# Reshaping a minibinder against a Segniliparus barstar-domain protein

The starting design is a 93-residue minibinder that lays its third and fourth helices against a barstar (barnase inhibitor) domain-containing protein from Segniliparus. All structures and binding outcomes here are computed, not measured.

Target sequence: MSEATREGSAFEILVGEPGHFDSSASLLAAEGNIVRFIRGHKAPTKAALLDEFAAALQFPFSFGHNWDALSDSLADLDWLGVAFGYYIVIWDADKFLAAEPEALETFVKIVQDANLTWANSQRKPFKVVLQVSQDKAEQVKAAWARVAGPIPAAAHDTGWD

Starting design: SKRKRREEQKALAKEIEEFLEKLEEEDDEDEALEEILEFLKKHKDFPIAKKSLEFYENQYELAEEQGEFNEEKIAEITKAPINALSNFIKYYR

This is the structural model for those sequences.
Amino acid sequence: MSEATREGSAFEILVGEPGHFDSSASLLAAEGNIVRFIRGHKAPTKAALLDEFAAALQFPFSFGHNWDALSDSLADLDWLGVAFGYYIVIWDADKFLAAEPEALETFVKIVQDANLTWANSQRKPFKVVLQVSQDKAEQVKAAWARVAGPIPAAAHDTGWD
Amino acid sequence: SKRKRREEQKALAKEIEEFLEKLEEEDDEDEALEEILEFLKKHKDFPIAKKSLEFYENQYELAEEQGEFNEEKIAEITKAPINALSNFIKYYR
């Protein structure tokens, strides 16, 4: 098992109930990051995912509602302002794309490309944090690892205390 | 002690608030930048100030390497530390 490091991964997993992470998100913001939330239960399909991202990240009205548009938008984010880094937290990650699991590989590639783009062009972290309850954690880790590789746990010093 | 650290962060938040109010009175962008950097250096023992300085230095170096160094880029680089300080105030109020 190669130890996936948080520096080298576009994804992290956070096991626990959503309410336990409000202070973690506030601390990330207090450290100069932009934090946005995706409600996994509202994004069971590609179409719903695109709507949820557009709303949560305040995509411009011209957003094309397709994978290419999502890819372009995640590599840009100018309208959100300038930040040290970007964190997208997906609540209930076990429900995210659950009605359209074949779409997960494409989403993962888009996030991985955005992560590299921000690191290489601007030296900024861009991370997707997968929040999942304890009873679903192994299921989510397994499903996402098949397409993303090993997913490290979110560190306590990313703001959870 | 954790209580002492929390009290120190609340005191810093108060200093940041006063600093940001004074900064709004500064019309000269170059002078405002110098004041921001001096404030951050004064408080470099706090993680927020250290991270803000590191961010500024990294982005400054990147802008030079990319040939994009200009007033608009400097203003952009400066916005993130200001936003971070504002968020710090909200968290530790």

On binder helix 3, Ile48 and Lys51 meet target Glu31, and Phe55 rests on target Phe84 and Lys124. Further along, Gln59, Glu61, Leu62, Glu65 and Gln66 engage the target's Ser121 to Arg123. Helix 4 crosses the target's Val82 to Phe84 loop and reaches the helix bearing Ser26 to Ala30.

Each round mutates the running best, and its mutations carry forward only if the prediction improves.

## Helix 3 and the end of helix 4

Round 1. With L62N/Y91F in place, the binder is predicted to underperform the running best. Binder Leu62 lies against target Gln122 and Arg123, and binder Tyr91 against target Ser26, Leu27 and Ala30. The variant makes the first polar and strips the hydroxyl from the second. It has no reliable pose, and the two effects cannot be separated.

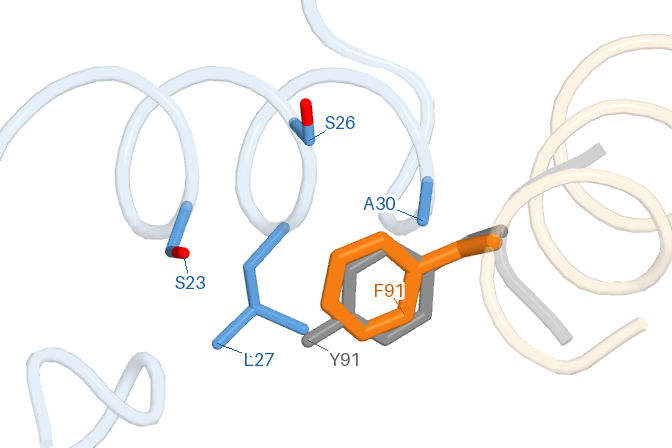
Y91F near target Ser23, Ser26, Leu27 and Ala30, with the old side chain gray, the new one orange and target residues blue. Here and below, any dashes link polar atoms that lie close in one sampled model; the discussion ignores those that don't recur across predictions.

Round 2. Here is what F55L does to this binder: it lowers predicted affinity. Binder Phe55 touches target Phe84 and Lys124, while the leucine variant cannot be placed with confidence. Leucine is still hydrophobic, so the loss may reflect a need for a broad aromatic face.

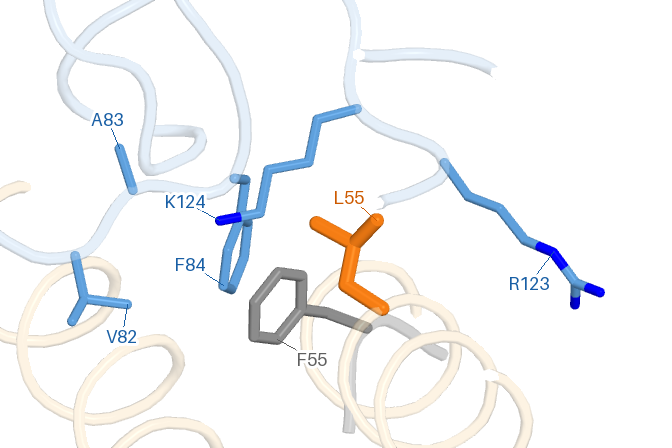
F55L beside target Phe84 and Lys124.

Round 3. The K51R/E61Y change seems to hurt modelled binding. Both original residues form salt bridges, binder Lys51 with target Glu31 and binder Glu61 with target Arg123. The new contacts are uncertain, but arginine keeps its position's charge and tyrosine does not, making E61Y the likelier cause.

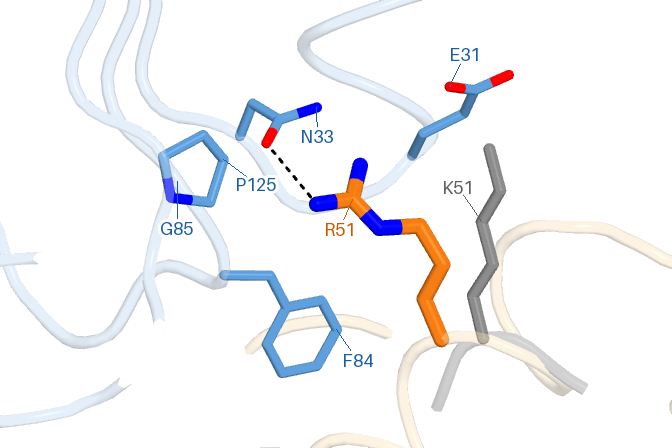
K51R near target Glu31, Asn33 and Phe84.

Round 4. With E61K/Y91N, predicted binding weakens sharply, and no dependable pose emerges. Lysine puts a positive charge where the binder paired with target Arg123, and asparagine offers a small polar group where tyrosine covered target Leu27 and Ala30. Either could contribute.

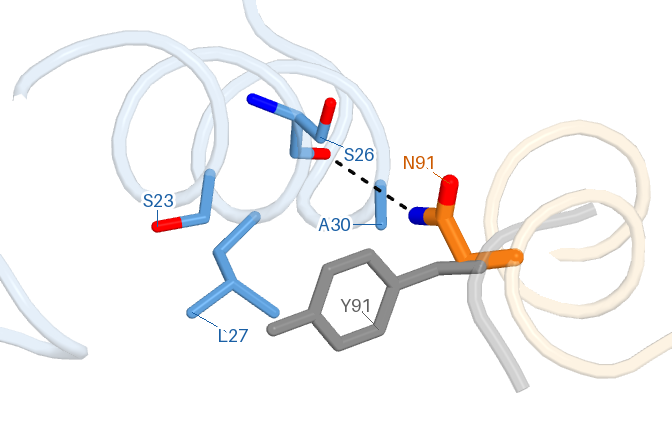
Y91N beside target Ser26, Leu27 and Ala30.

Round 5. In the K51R/Q66N variant, the binder's predicted hold on the target is about unchanged. Binder Arg51 keeps the salt bridge to target Glu31 and also touches Phe84. The shorter Asn66 loses the hydrogen bond to the target's Ser121 backbone, while binder Asn58 gains contact with target Arg123. Gains and losses may cancel.

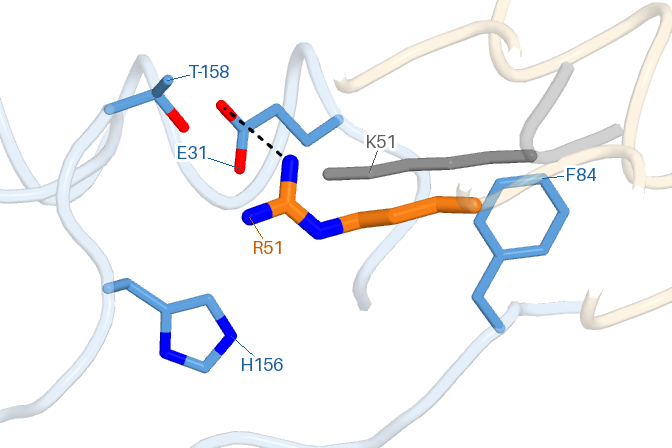
K51R with target Glu31, Phe84, His156 and Thr158.

## Helix 4 and the target's Val82 to Phe84 loop

Round 6. With K51E/A80L in place, the binder is predicted to fall far below the running best. Glutamate turns the salt bridge with target Glu31 into a likely repulsion. Leucine adds bulk where binder Ala80 already meets target Val82, Ala83 and Phe84. Without a trustworthy pose, both explanations remain inferences.

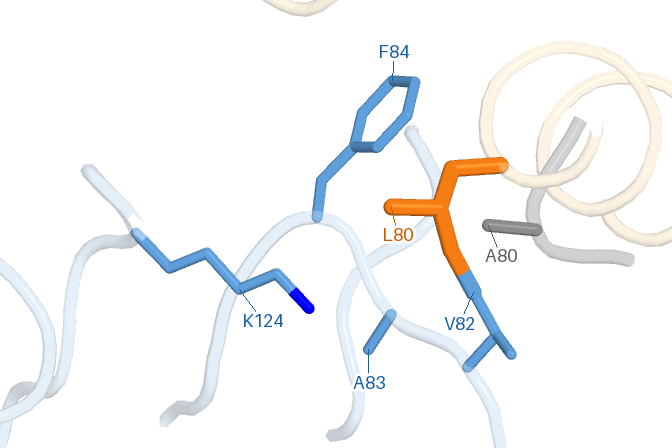
A80L against target Val82, Ala83 and Phe84.

Round 7. What N87K/Y92F does is leave predicted affinity about the same. Binder Lys87 gives up asparagine's hydrogen bond to the target's Ala29 backbone. Binder Phe92 settles against target Trp160, whereas tyrosine only grazed Leu27. Elsewhere, target Phe84 trades binder Ala80 for Ser52, and binder Asn58 meets target Arg123. The starting design remains the running best.

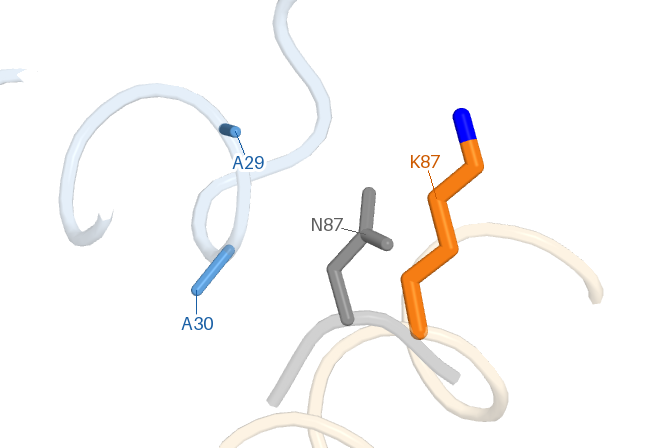
N87K beside target Ala29 and Ala30.

Round 8. The K79E/P81L change seems to help greatly in the prediction, and both mutations carry forward. Binder Glu79 lies against target Val82, where lysine had no lasting contact. Binder Leu81 takes over proline's contact with target Phe84, which binder Ser52 now touches too.

Replacing a proline may steady helix 4, and leucine offers the ring more nonpolar surface, but neither mutation is tested alone. The gain comes even though binder Lys51 loses its salt bridge to target Glu31 and binder Phe55 leaves target Lys124.

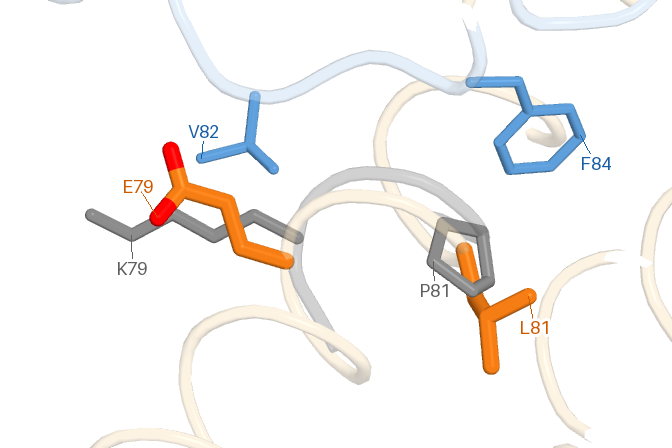
P81L and K79E with target Val82 and Phe84.

Round 9. With A80G, predicted binding improves, and glycine joins the running best. Binder Ala80 pressed on target Val82 and Phe84, whereas Gly80 only brushes them, and binder Lys51 now reaches target Phe84. Glycine usually costs helix stability, so the benefit may come from giving the target loop room to settle.

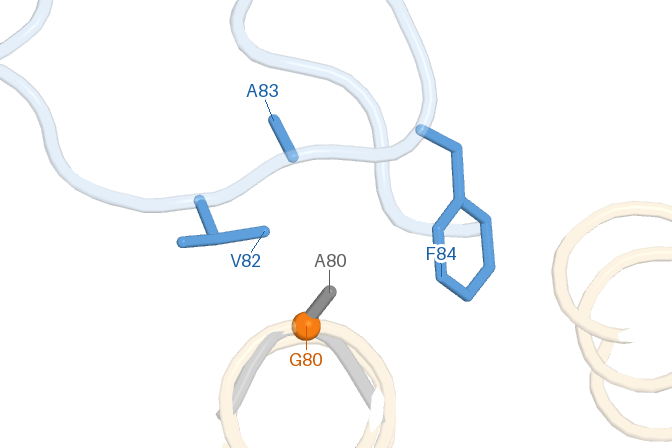
A80G facing target Val82, Ala83 and Phe84.

## The flanks of the loop, at target Arg123 and Ala30

Round 10. In the L62R variant, the binder's modelled hold is weaker. Binder Leu62 covered target Gln122 and Arg123. Arginine instead leans on target Ser121 and hydrogen-bonds to the backbone of Asn120 and Ser121. Those bonds apparently do not repay the lost packing, and a positive charge near target Arg123 may add a cost.

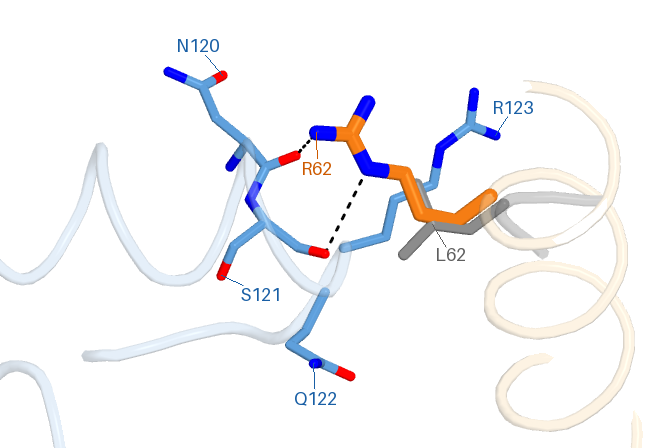
L62R beside target Asn120, Ser121, Gln122 and Arg123.

Round 11. With Y91V in place, the binder is predicted to outperform the running best, and replaces it. Binder Tyr91 touched target Ser26 and Ala30, and valine keeps only Ala30. Binder Phe88 now reaches that alanine too, while binder Asn58 leaves target Arg123. The smaller side chain may let the two helices fit more closely.

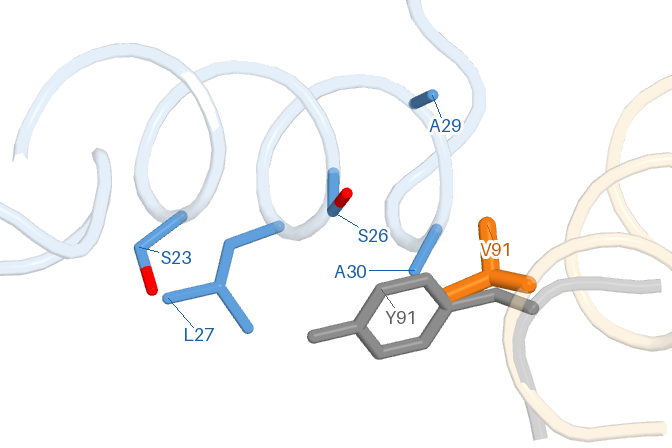
Y91V near target Ser26, Leu27, Ala29 and Ala30.

Round 12. Here is what G80F/F88T does: it lowers predicted affinity steeply, leaving no credible pose. Phenylalanine puts a large ring where glycine skimmed target Val82 and Phe84, and threonine removes the ring that met target Ala30. Crowding at binder position 80 would fit rounds 6 and 9, though F88T may share the blame.

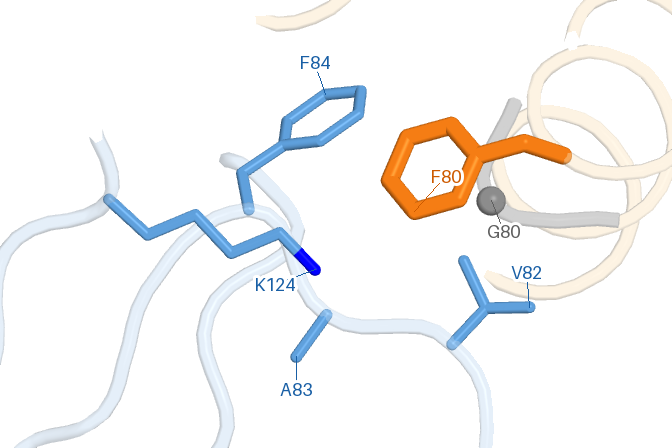
G80F facing target Val82, Ala83 and Phe84.

## Around target Phe84, Ala30 and Glu31

Round 13. The K51L change seems to do little to predicted binding and is not kept. Leucine touches target Glu31 and Phe84, as lysine did, and binder Asn58 regains target Arg123. In this design, binder position 51 appears to serve through its hydrocarbon surface more than its charge.

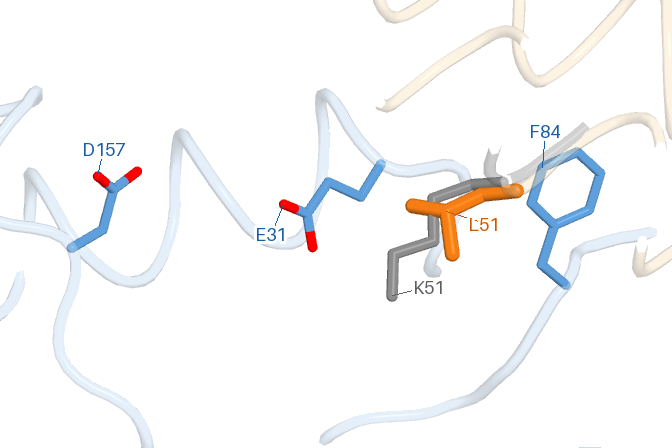
K51L with target Glu31, Phe84 and Asp157.

Round 14. With S52A/E79Q, computed binding holds steady. Binder Ala52 meets target Phe84 as serine did, suggesting that the hydroxyl is dispensable. Binder Gln79 loses the contact with target Val82. Possibly offsetting this, binder Lys2 hydrogen-bonds to the target's Trp160 backbone and binder Asn58 touches target Arg123.

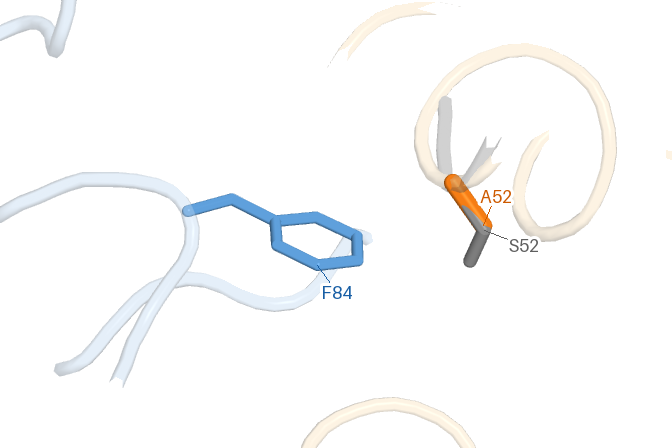
S52A beside target Phe84.

Round 15. In the V91K variant, the binder's hold is predicted to be weaker. Lysine spans target Ser26, Leu27 and Ala30, more than valine reached, but binder Phe88 loses target Ala30. As with tyrosine, a long side chain here may keep that neighboring ring from seating.

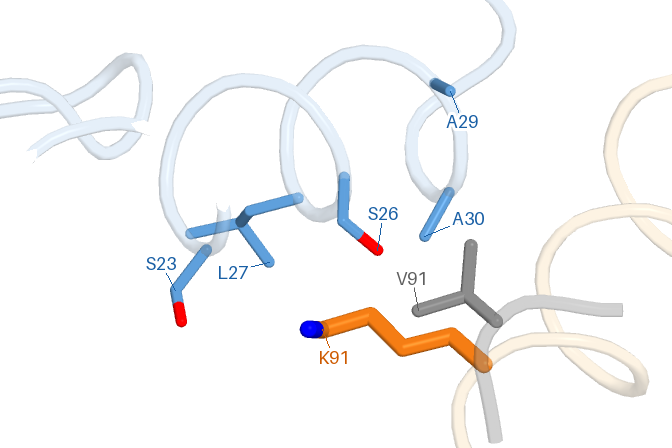
V91K near target Ser26, Leu27 and Ala30.

Round 16. With F55Y in place, the binder roughly matches the running best in the prediction. Either ring rests on target Phe84, and the hydroxyl brings no new contact. Together with the loss on F55L, this suggests that the aromatic ring is what counts. Binder Phe55 stays.

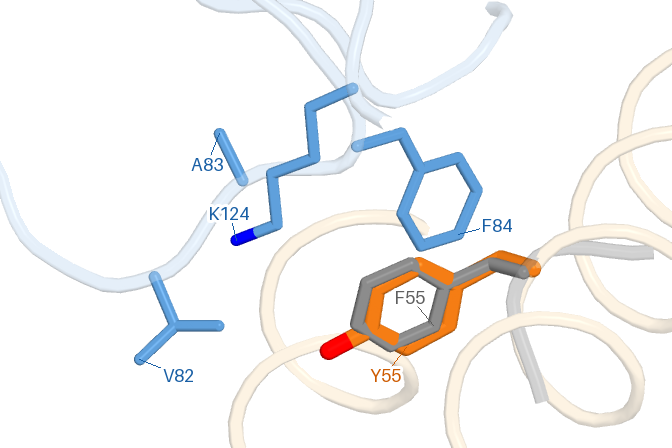
F55Y beside target Val82, Ala83, Phe84 and Lys124.

## The two ends of helix 3

Round 17. What K51L/Q66R does is raise predicted affinity, and both mutations carry forward. Binder Leu51 keeps the contacts with target Glu31 and Phe84, and binder Asn58 meets target Arg123. Where Gln66 only grazed target Ser121, Arg66 lies against it and hydrogen-bonds to the target backbone at Asn120 and Ser121.

K51L alone was neutral on the same design, so the gain points to Q66R, at least alongside leucine. Arginine's reach and hydrogen-bond donors plausibly suit the exposed carbonyls at the end of this target helix.

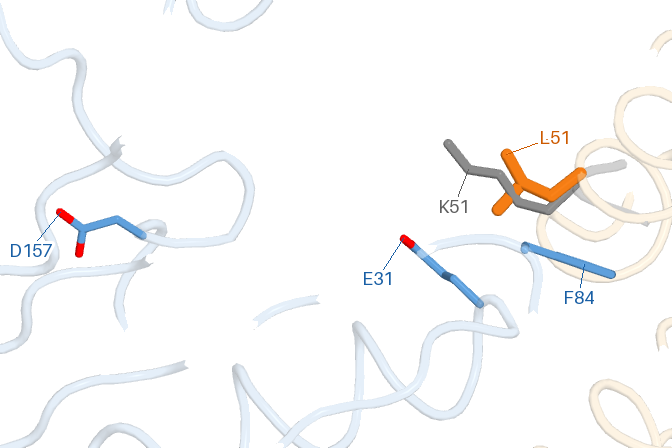
K51L near target Glu31, Phe84 and Asp157.

Round 18. The P47K/R93S change seems to make no real difference to modelled binding and is not kept. Binder Lys47 forms a salt bridge with target Glu31, where proline had no stable contact. Binder position 93 stays unengaged with either residue. The added ion pair brings no evident gain, and the contacts do not explain why.

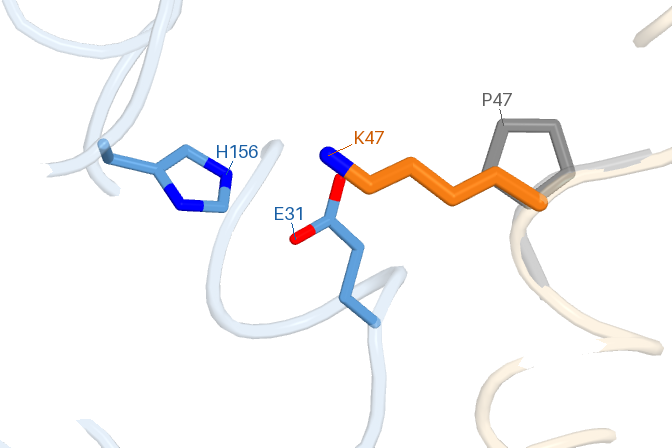
P47K with target Glu31 and His156.

## The whole interface

The best design overall comes from round 17 and carries K51L/Q66R/K79E/A80G/P81L/Y91V. It is predicted to bind far better than the start, with a confidently modelled interface.

Final design: SKRKRREEQKALAKEIEEFLEKLEEEDDEDEALEEILEFLKKHKDFPIAKLSLEFYENQYELAEERGEFNEEKIAEITEGLINALSNFIKVYR

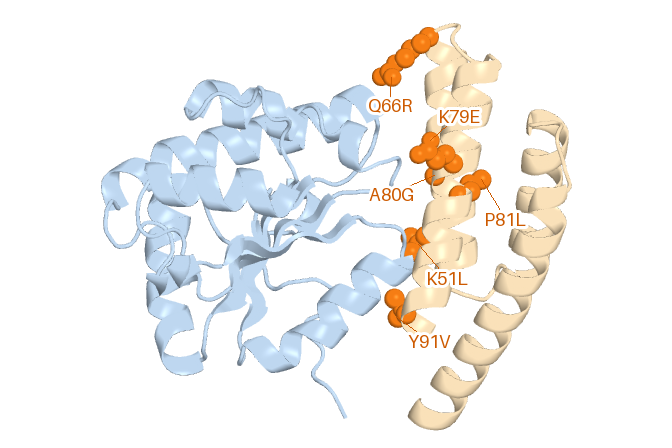
The final complex, with the target pale blue, the binder pale orange and side chains that differ from the start as orange spheres.

The predictions favor a largely nonpolar cradle for target Phe84, formed by binder Leu51, Ser52, Phe55, Leu81 and Ala84. Position 55 does best with an aromatic ring, while 51 accepts lysine or leucine. The largest gain comes from Leu81 and Glu79 together, and position 80 between them favors glycine.

On one flank, the predictions favor keeping binder Glu61, Glu65 and Leu62 around target Arg123, with Gln59 and Arg66 bonding to the nearby target backbone. On the other, they favor a compact valine at binder position 91, with Phe88 beside it on target Ala30.

They argue against leucine at binder position 55, arginine at 62 and lysine at 91. Bulk at 80, a negative charge at 51 and loss of the acid at 61 also look unfavorable, though each appears only in paired mutations. Extra polar contacts are not enough by themselves: the predictions favor them where the existing packing survives, and even then not always.